Mutational analysis of a minibinder against a Saprospiraceae protein

The target was the gliding motility-associated C-terminal domain-containing protein from a Saprospiraceae bacterium.

Target sequence: MWYESDELVLDYDTRVPQLNLAPAISWCPGDIVTLDASQPFAAQYIWSTGATTPSIQIITPGMYIIDVATPCSTVSMEVDVFPGTDCIEAEVHNEIYIPNVFSPE

Starting minibinder, the first template: SYTLEFVKREVINGTEYYTFYAYDENGEIVAELKVTDTQIIFTNPDLSREEIFELRRMAKEAMAEAKAALQ

Predicted complex (target, then binder):
């Protein structure tokens, strides 16, 4: 039997997942980044990696998505883990390269 | 694909929320979204992960438009 309205309302208002993750995290080669979405209450966790744990560790850059679900709501957030400009400032932008070579074909 | 209808903007505990209703191609509401700068709250969602992914992207664009219109 479902609990009556007071508990459901309280779950809706007080148990909306709160994510403290930064929406963008710089990553340097060799880093292990921990993305922690754990909540102080029961929730379901679904990461874009397929993991269902409250936290995951990643070793590659990419866009990661976390959905945290309770019976009344789902909170969804994207975390962009990108190769950092704060660890190595290499000239990695594309220069326009137009080779002055004509194919004889 | 979905259609988002802007419903309202409100400030709750110092955070600005933009509320949208999502409608499917049949015009039926499939979710209520409360969108902030960092997160999207889906109320009573019965949506697949692919649908949530699409709605998330649409909601970010819709919020930017609503912000500009309400400035």
């Amino acid at each position: 039997m479902w609990y009556e309205s007071d508990e459901l309302v309280l779950d809706y208002d007080t148990r909306v997942p709160q994510l403290n993750l930064a929406p963008a995290i710089s990553w340097c080669p060799g880093d292990i980044v921990t993305l922690d979405a754990s909540q102080p209450f029961a929730a379901q966790y679904i990461w874009s990696t397929g993991a269902t744990t409250p936290s995951i560790q990643i070793i590659t850059p990419g866009m990661y998505i976390i959905d945290v679900a309770t019976p009344c709501s789902t909170v969804s957030m994207e975390v962009d883990v990108f190769p950092g400009t704060d660890c190595i400032e290499a000239e990695v932008h594309n220069e326009i390269y137009i080779p002055n070579v004509f194919s004889p074909e | 694909s979905y259609t988002l209808e802007f419903v309202k903007r409100e400030v709750i505990n110092g955070t600005e929320y933009y509320t949208f209703y999502a409608y499917d191609e049949n015009g039926e509401i499939v979710a209520e979204l409360k969108v902030t700068d960092t997160q999207i709250i889906f109320t009573n969602p019965d949506l697949s992960r692919e649908e949530i992914f699409e709605l998330r992207r649409m909601a970010k664009e819709a919020m930017a438009e609503a912000k500009a219109a309400l400035q």

All structures and binding changes came from a computational assessment of each mutant's interface, and none was measured.

With E32D, affinity for the target was predicted to stay about level. Neither glutamate nor the shorter aspartate at this position in the binder's third strand made a steady target contact. The mutation was not kept.

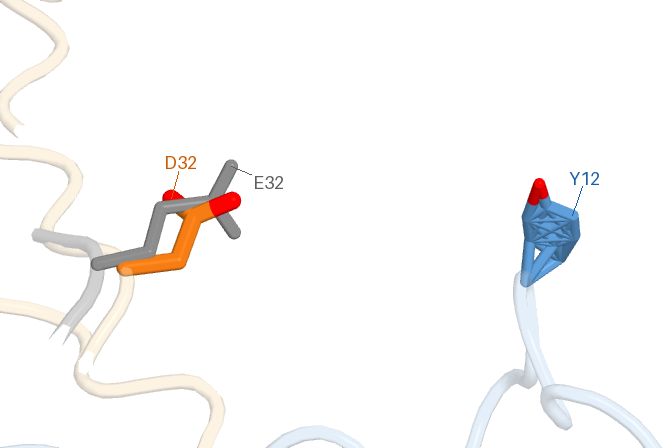
E32D is shown with target Tyr12, with the old side chain in gray, the new one in orange and the target in blue. Each close-up shows one of several predicted models, with close polar atoms joined by dashes; the discussion ignores those that don't recur across predictions.

Following F42V+P45E, computed affinity decreased relative to the template. Binder Phe42, in the fourth strand, had formed a backbone hydrogen bond with target Thr74 and packed against it; valine kept only the bond. In the adjoining loop, binder Pro45 had rested on target Ser73, whereas glutamate only grazed target Pro71. Either loss of packing could have been responsible.

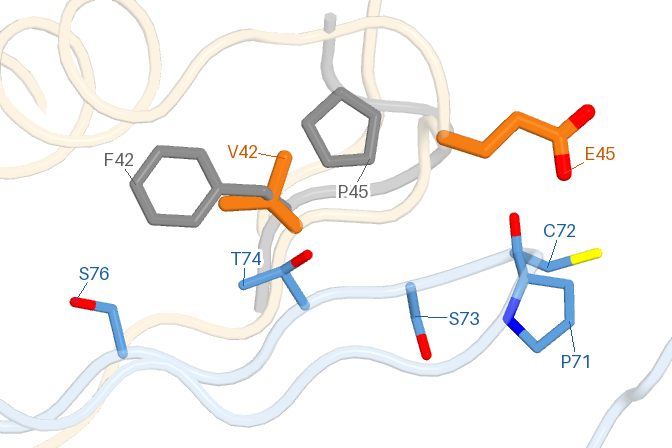
F42V+P45E is shown with target Pro71, Cys72, Ser73, Thr74 and Ser76.

The modelled effect of F42W was a looser hold on the target. Tryptophan preserved the backbone bond and packing with target Thr74 and added a hydrogen bond to target Ser76. The contacts therefore did not explain the decline, although the larger ring may have been harder to accommodate.

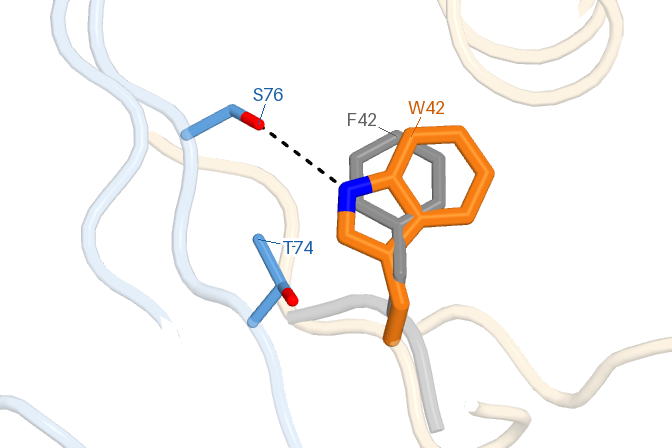
F42W is shown with target Thr74 and Ser76.

With R56A, the binder was expected to bind less avidly. From the binder's first helix, Arg56 had packed against target Ile65 and Glu78, formed a salt bridge with Asp67 and hydrogen-bonded to Ser76. Alanine, lacking both the reach and the charge, retained only a faint contact with Ser76.

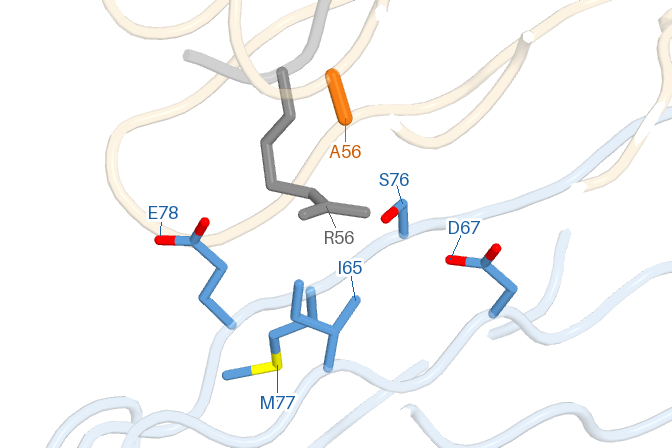
R56A is shown with target Ile65, Asp67, Ser76, Met77 and Glu78.

The predicted outcome of F42R was a large loss of target engagement. The mutant could not be placed reliably on the target, so its contacts were unknown. A flexible, charged side chain was probably a poor substitute for the phenyl ring that had lain against target Thr74.

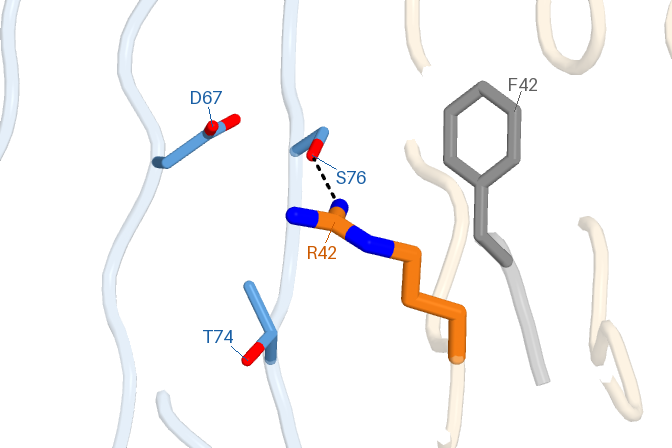
F42R is shown with target Asp67, Thr74 and Ser76.

R56Y yielded a binder computed to grip the target far less firmly than the template did. No dependable bound arrangement emerged. Tyrosine could not replace the salt bridge to target Asp67, and its rigid ring may have fitted badly where arginine had lain across the target's strands.

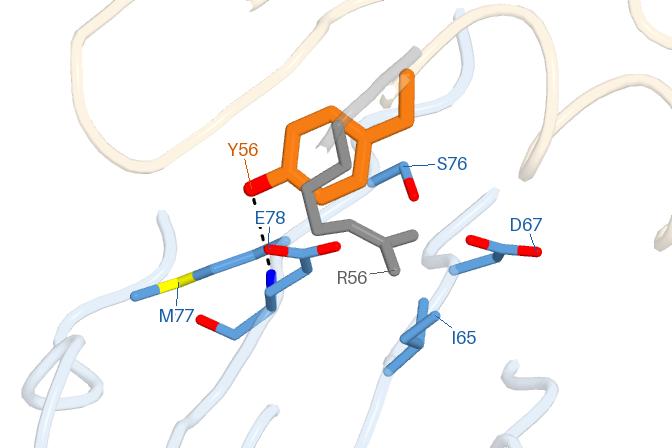
R56Y is shown with target Ile65, Asp67, Ser76, Met77 and Glu78.

In the case of N44V, predicted affinity hardly moved. Asparagine and valine at this binder loop position each only brushed target Cys72, suggesting that the amide side chain contributed little here. The template was left unchanged.

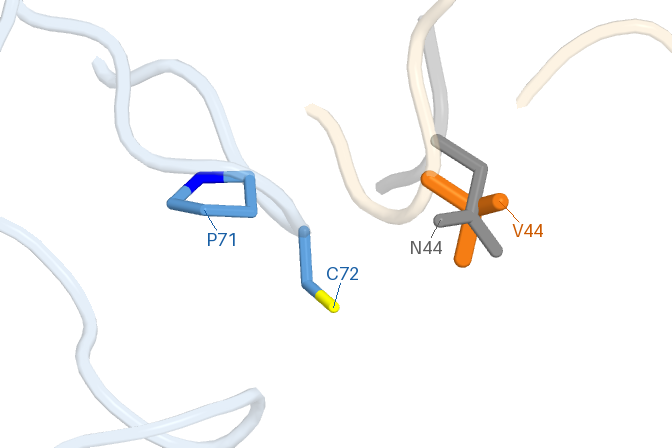
N44V is shown with target Pro71 and Cys72.

Modelled affinity after R56N fell below that of the template. Asparagine kept the hydrogen bond to target Ser76 but lost the Asp67 salt bridge and the packing against Ile65 and Glu78. The hydrogen bond alone appeared insufficient to replace a long, positively charged side chain.

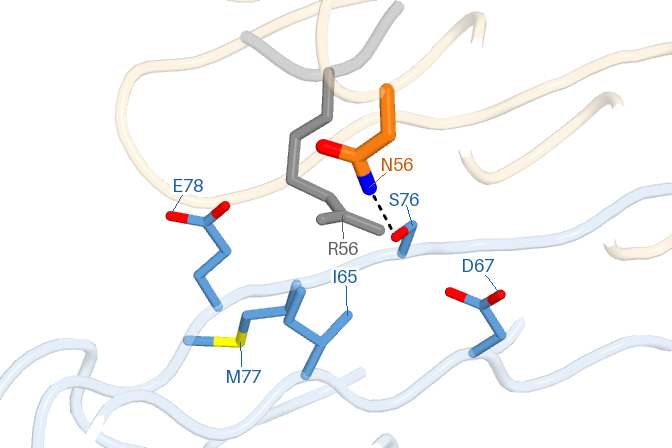
R56N is shown with target Ile65, Asp67, Ser76, Met77 and Glu78.

For R56I, the computed effect was a much looser hold. The binder had no reliable position on the target. Isoleucine offered hydrophobic surface but no side-chain partner for target Asp67 or Ser76, and its branched bulk may have suited this partly polar site even less than alanine or asparagine did.

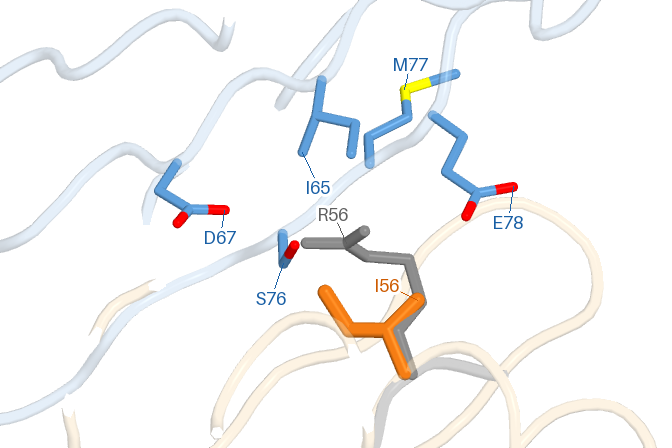
R56I, laid onto the template's pose, is shown with target Ile65, Asp67, Ser76, Met77 and Glu78.

With E32S, the binder was predicted to bind the target less avidly. Serine, like the original glutamate, made no lasting target contact, so the interface gave no explanation. Because aspartate had been tolerated, a negative charge at this binder position may have mattered indirectly.

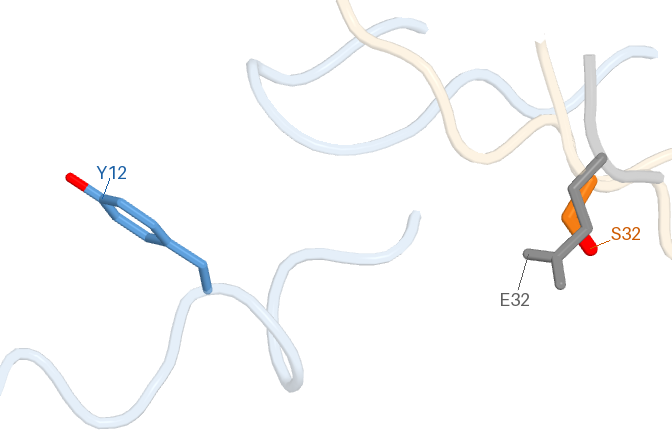
E32S is shown with target Tyr12.

The modelled outcome of I41L+R49F was improved engagement, and this mutant became the template. In the binder's fourth strand, Ile41 had packed against target Val75, whereas leucine met target Val16. In the first helix, binder Arg49 had packed against target Ile46, hydrogen-bonded to its backbone and formed a salt bridge with Asp67. Phenylalanine gave up those polar bonds and lay against target Ile46, Asp67 and Ala69, and the binder shifted on the target. The ring plausibly suited the nonpolar Ile46 and Ala69 side chains, but this mutant did not separate the effects of the two mutations.

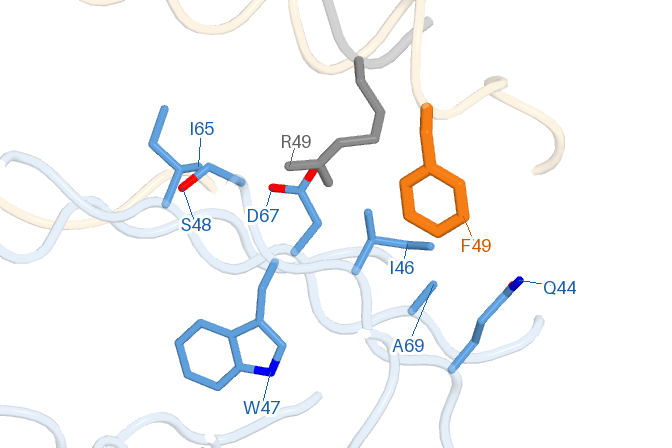
R49F is shown with target Gln44, Ile46, Trp47, Ser48, Ile65, Asp67 and Ala69.

F53S gave a binder expected to grip more firmly than the new template, and it was carried forward. Binder Phe53, in the first helix, had touched target Ile65 in the starting design but no longer had a steady partner, and serine had none either. Elsewhere, binder Asn44 gained a backbone hydrogen bond with target Cys72. Removing an unengaged bulky ring may have let the binder settle more favorably.

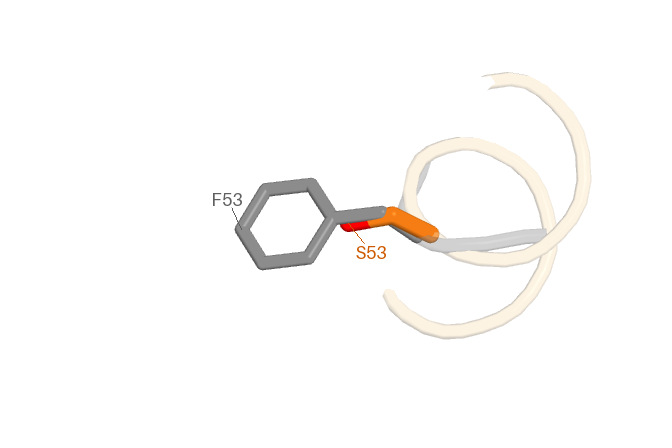
F53S is shown with no target residue near enough to be drawn.

With R56P, affinity was predicted to drop sharply. The complex could not be modelled with confidence. Proline could not supply arginine's salt bridge to target Asp67 or its hydrogen bond to Ser76, was unlikely to reach Ile65, and may also have distorted the binder's helix.

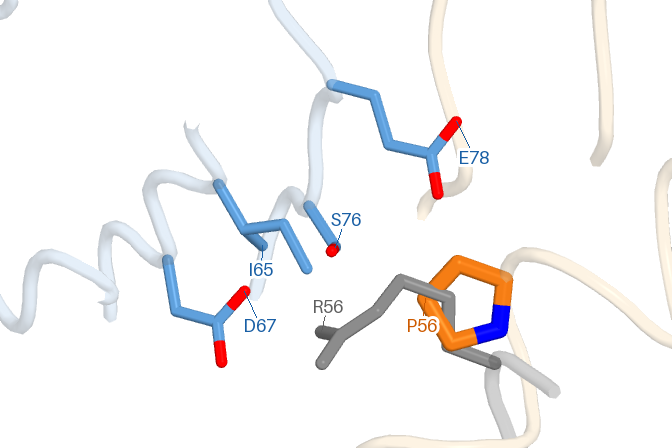
R56P is shown with target Ile65, Asp67, Ser76 and Glu78.

Following P45N, computed affinity rose, and the mutation joined the template. Binder Pro45 had by then only skimmed target Pro71, while asparagine made light contact along target Pro71, Cys72, Ser73 and Thr74. These marginal contacts did not clearly explain the gain, though a loop freed from proline's constraint may have followed the target more easily.

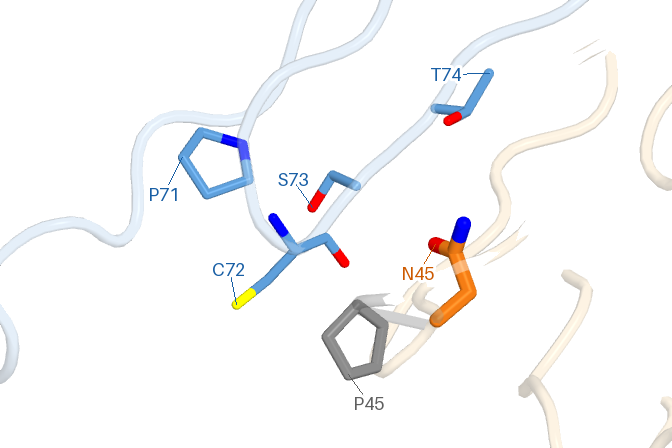
P45N is shown with target Pro71, Cys72, Ser73 and Thr74.

The predicted effect of the reversion F49R was a looser hold. Binder Phe49 had packed against target Gln44, Ile46, Asp67 and Ala69. Arginine kept only the Ile46 contact and did not recover its original polar bonds, and renewed packing of binder Gln39 against target Val75 did not compensate. This mutant isolated position 49 and suggested that, in this template, broad aromatic packing served better than a charge.

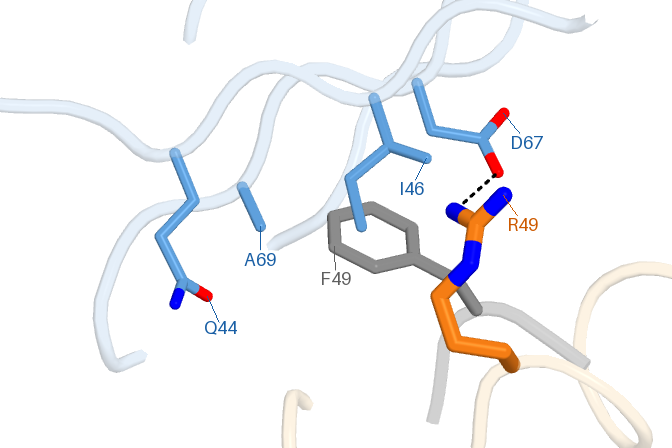
F49R is shown with target Gln44, Ile46, Asp67 and Ala69.

I40S+R56N produced a binder modelled to grip far less firmly than the template. Ser40, in the binder's fourth strand, kept the backbone bond to target Ser76. Binder Asn56 also bonded to Ser76 but lost arginine's contacts with target Ile65 and Asp67. Elsewhere, binder Asn44 lost its bond to target Cys72, and binder Phe49 parted from target Gln44 and Ala69. New packing of binder Gln39 and Leu41 against target Val75, and a hydrogen bond from binder Asn45 to target Thr74, did not offset these losses. R56N had been unfavorable alone in the starting design and probably contributed, but the share of I40S was unresolved.

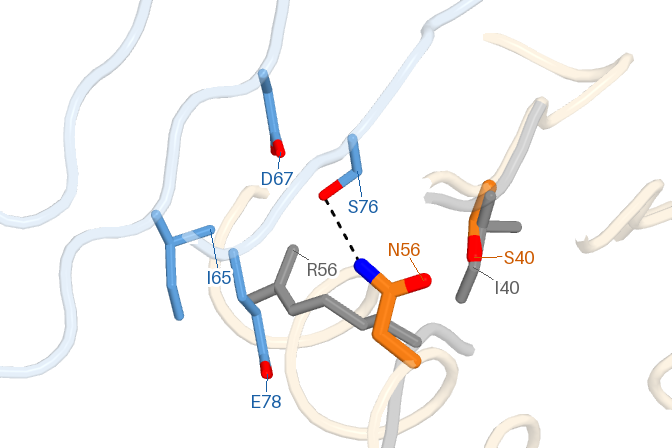
I40S+R56N is shown with target Ile65, Asp67, Ser76 and Glu78.

The best design overall carried I41L+P45N+R49F+F53S. It was predicted to bind far better than the starting design, and its interface was modelled with confidence.

Final sequence: SYTLEFVKREVINGTEYYTFYAYDENGEIVAELKVTDTQILFTNNDLSFEEISELRRMAKEAMAEAKAALQ

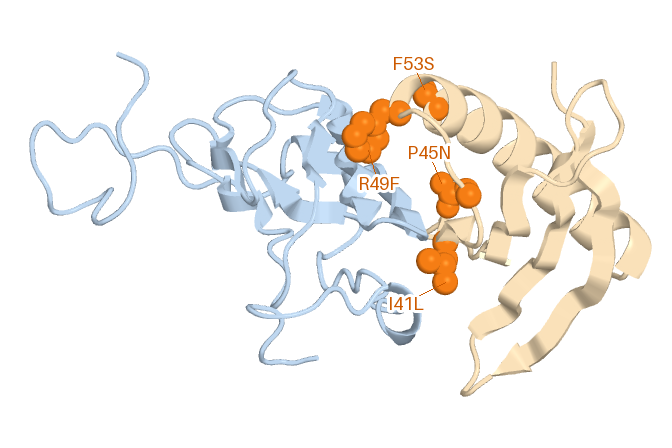
The final complex is shown with the target in pale blue, the binder in pale orange and the side chains that differ from the start as orange spheres.

Taken together, the predictions favored a binder that paired its backbone with the target's, through binder Ile40, Phe42 and Asn44 opposite target Ser76, Thr74 and Cys72. Around this pairing, binder Thr38, Gln39, Leu41 and Ile52 packed against target Pro23, Met77, Val16 and Thr74, respectively, and Gln39 also bonded to the backbone of target Leu19. Phenylalanine was preferred at binder position 42, against target Thr74, and at position 49, over the patch around target Ile46 and Ala69. Long, basic side chains met the target's acidic residues, with binder Arg56 bridging to Asp67 and binder Lys60, which was not varied, to Glu78.

The predictions also favored serine over phenylalanine at binder position 53, asparagine over proline at 45, and an acidic residue at 32. They argued against tryptophan or arginine at 42, against restoring arginine at 49, and against every tested replacement of Arg56, especially tyrosine, isoleucine and proline.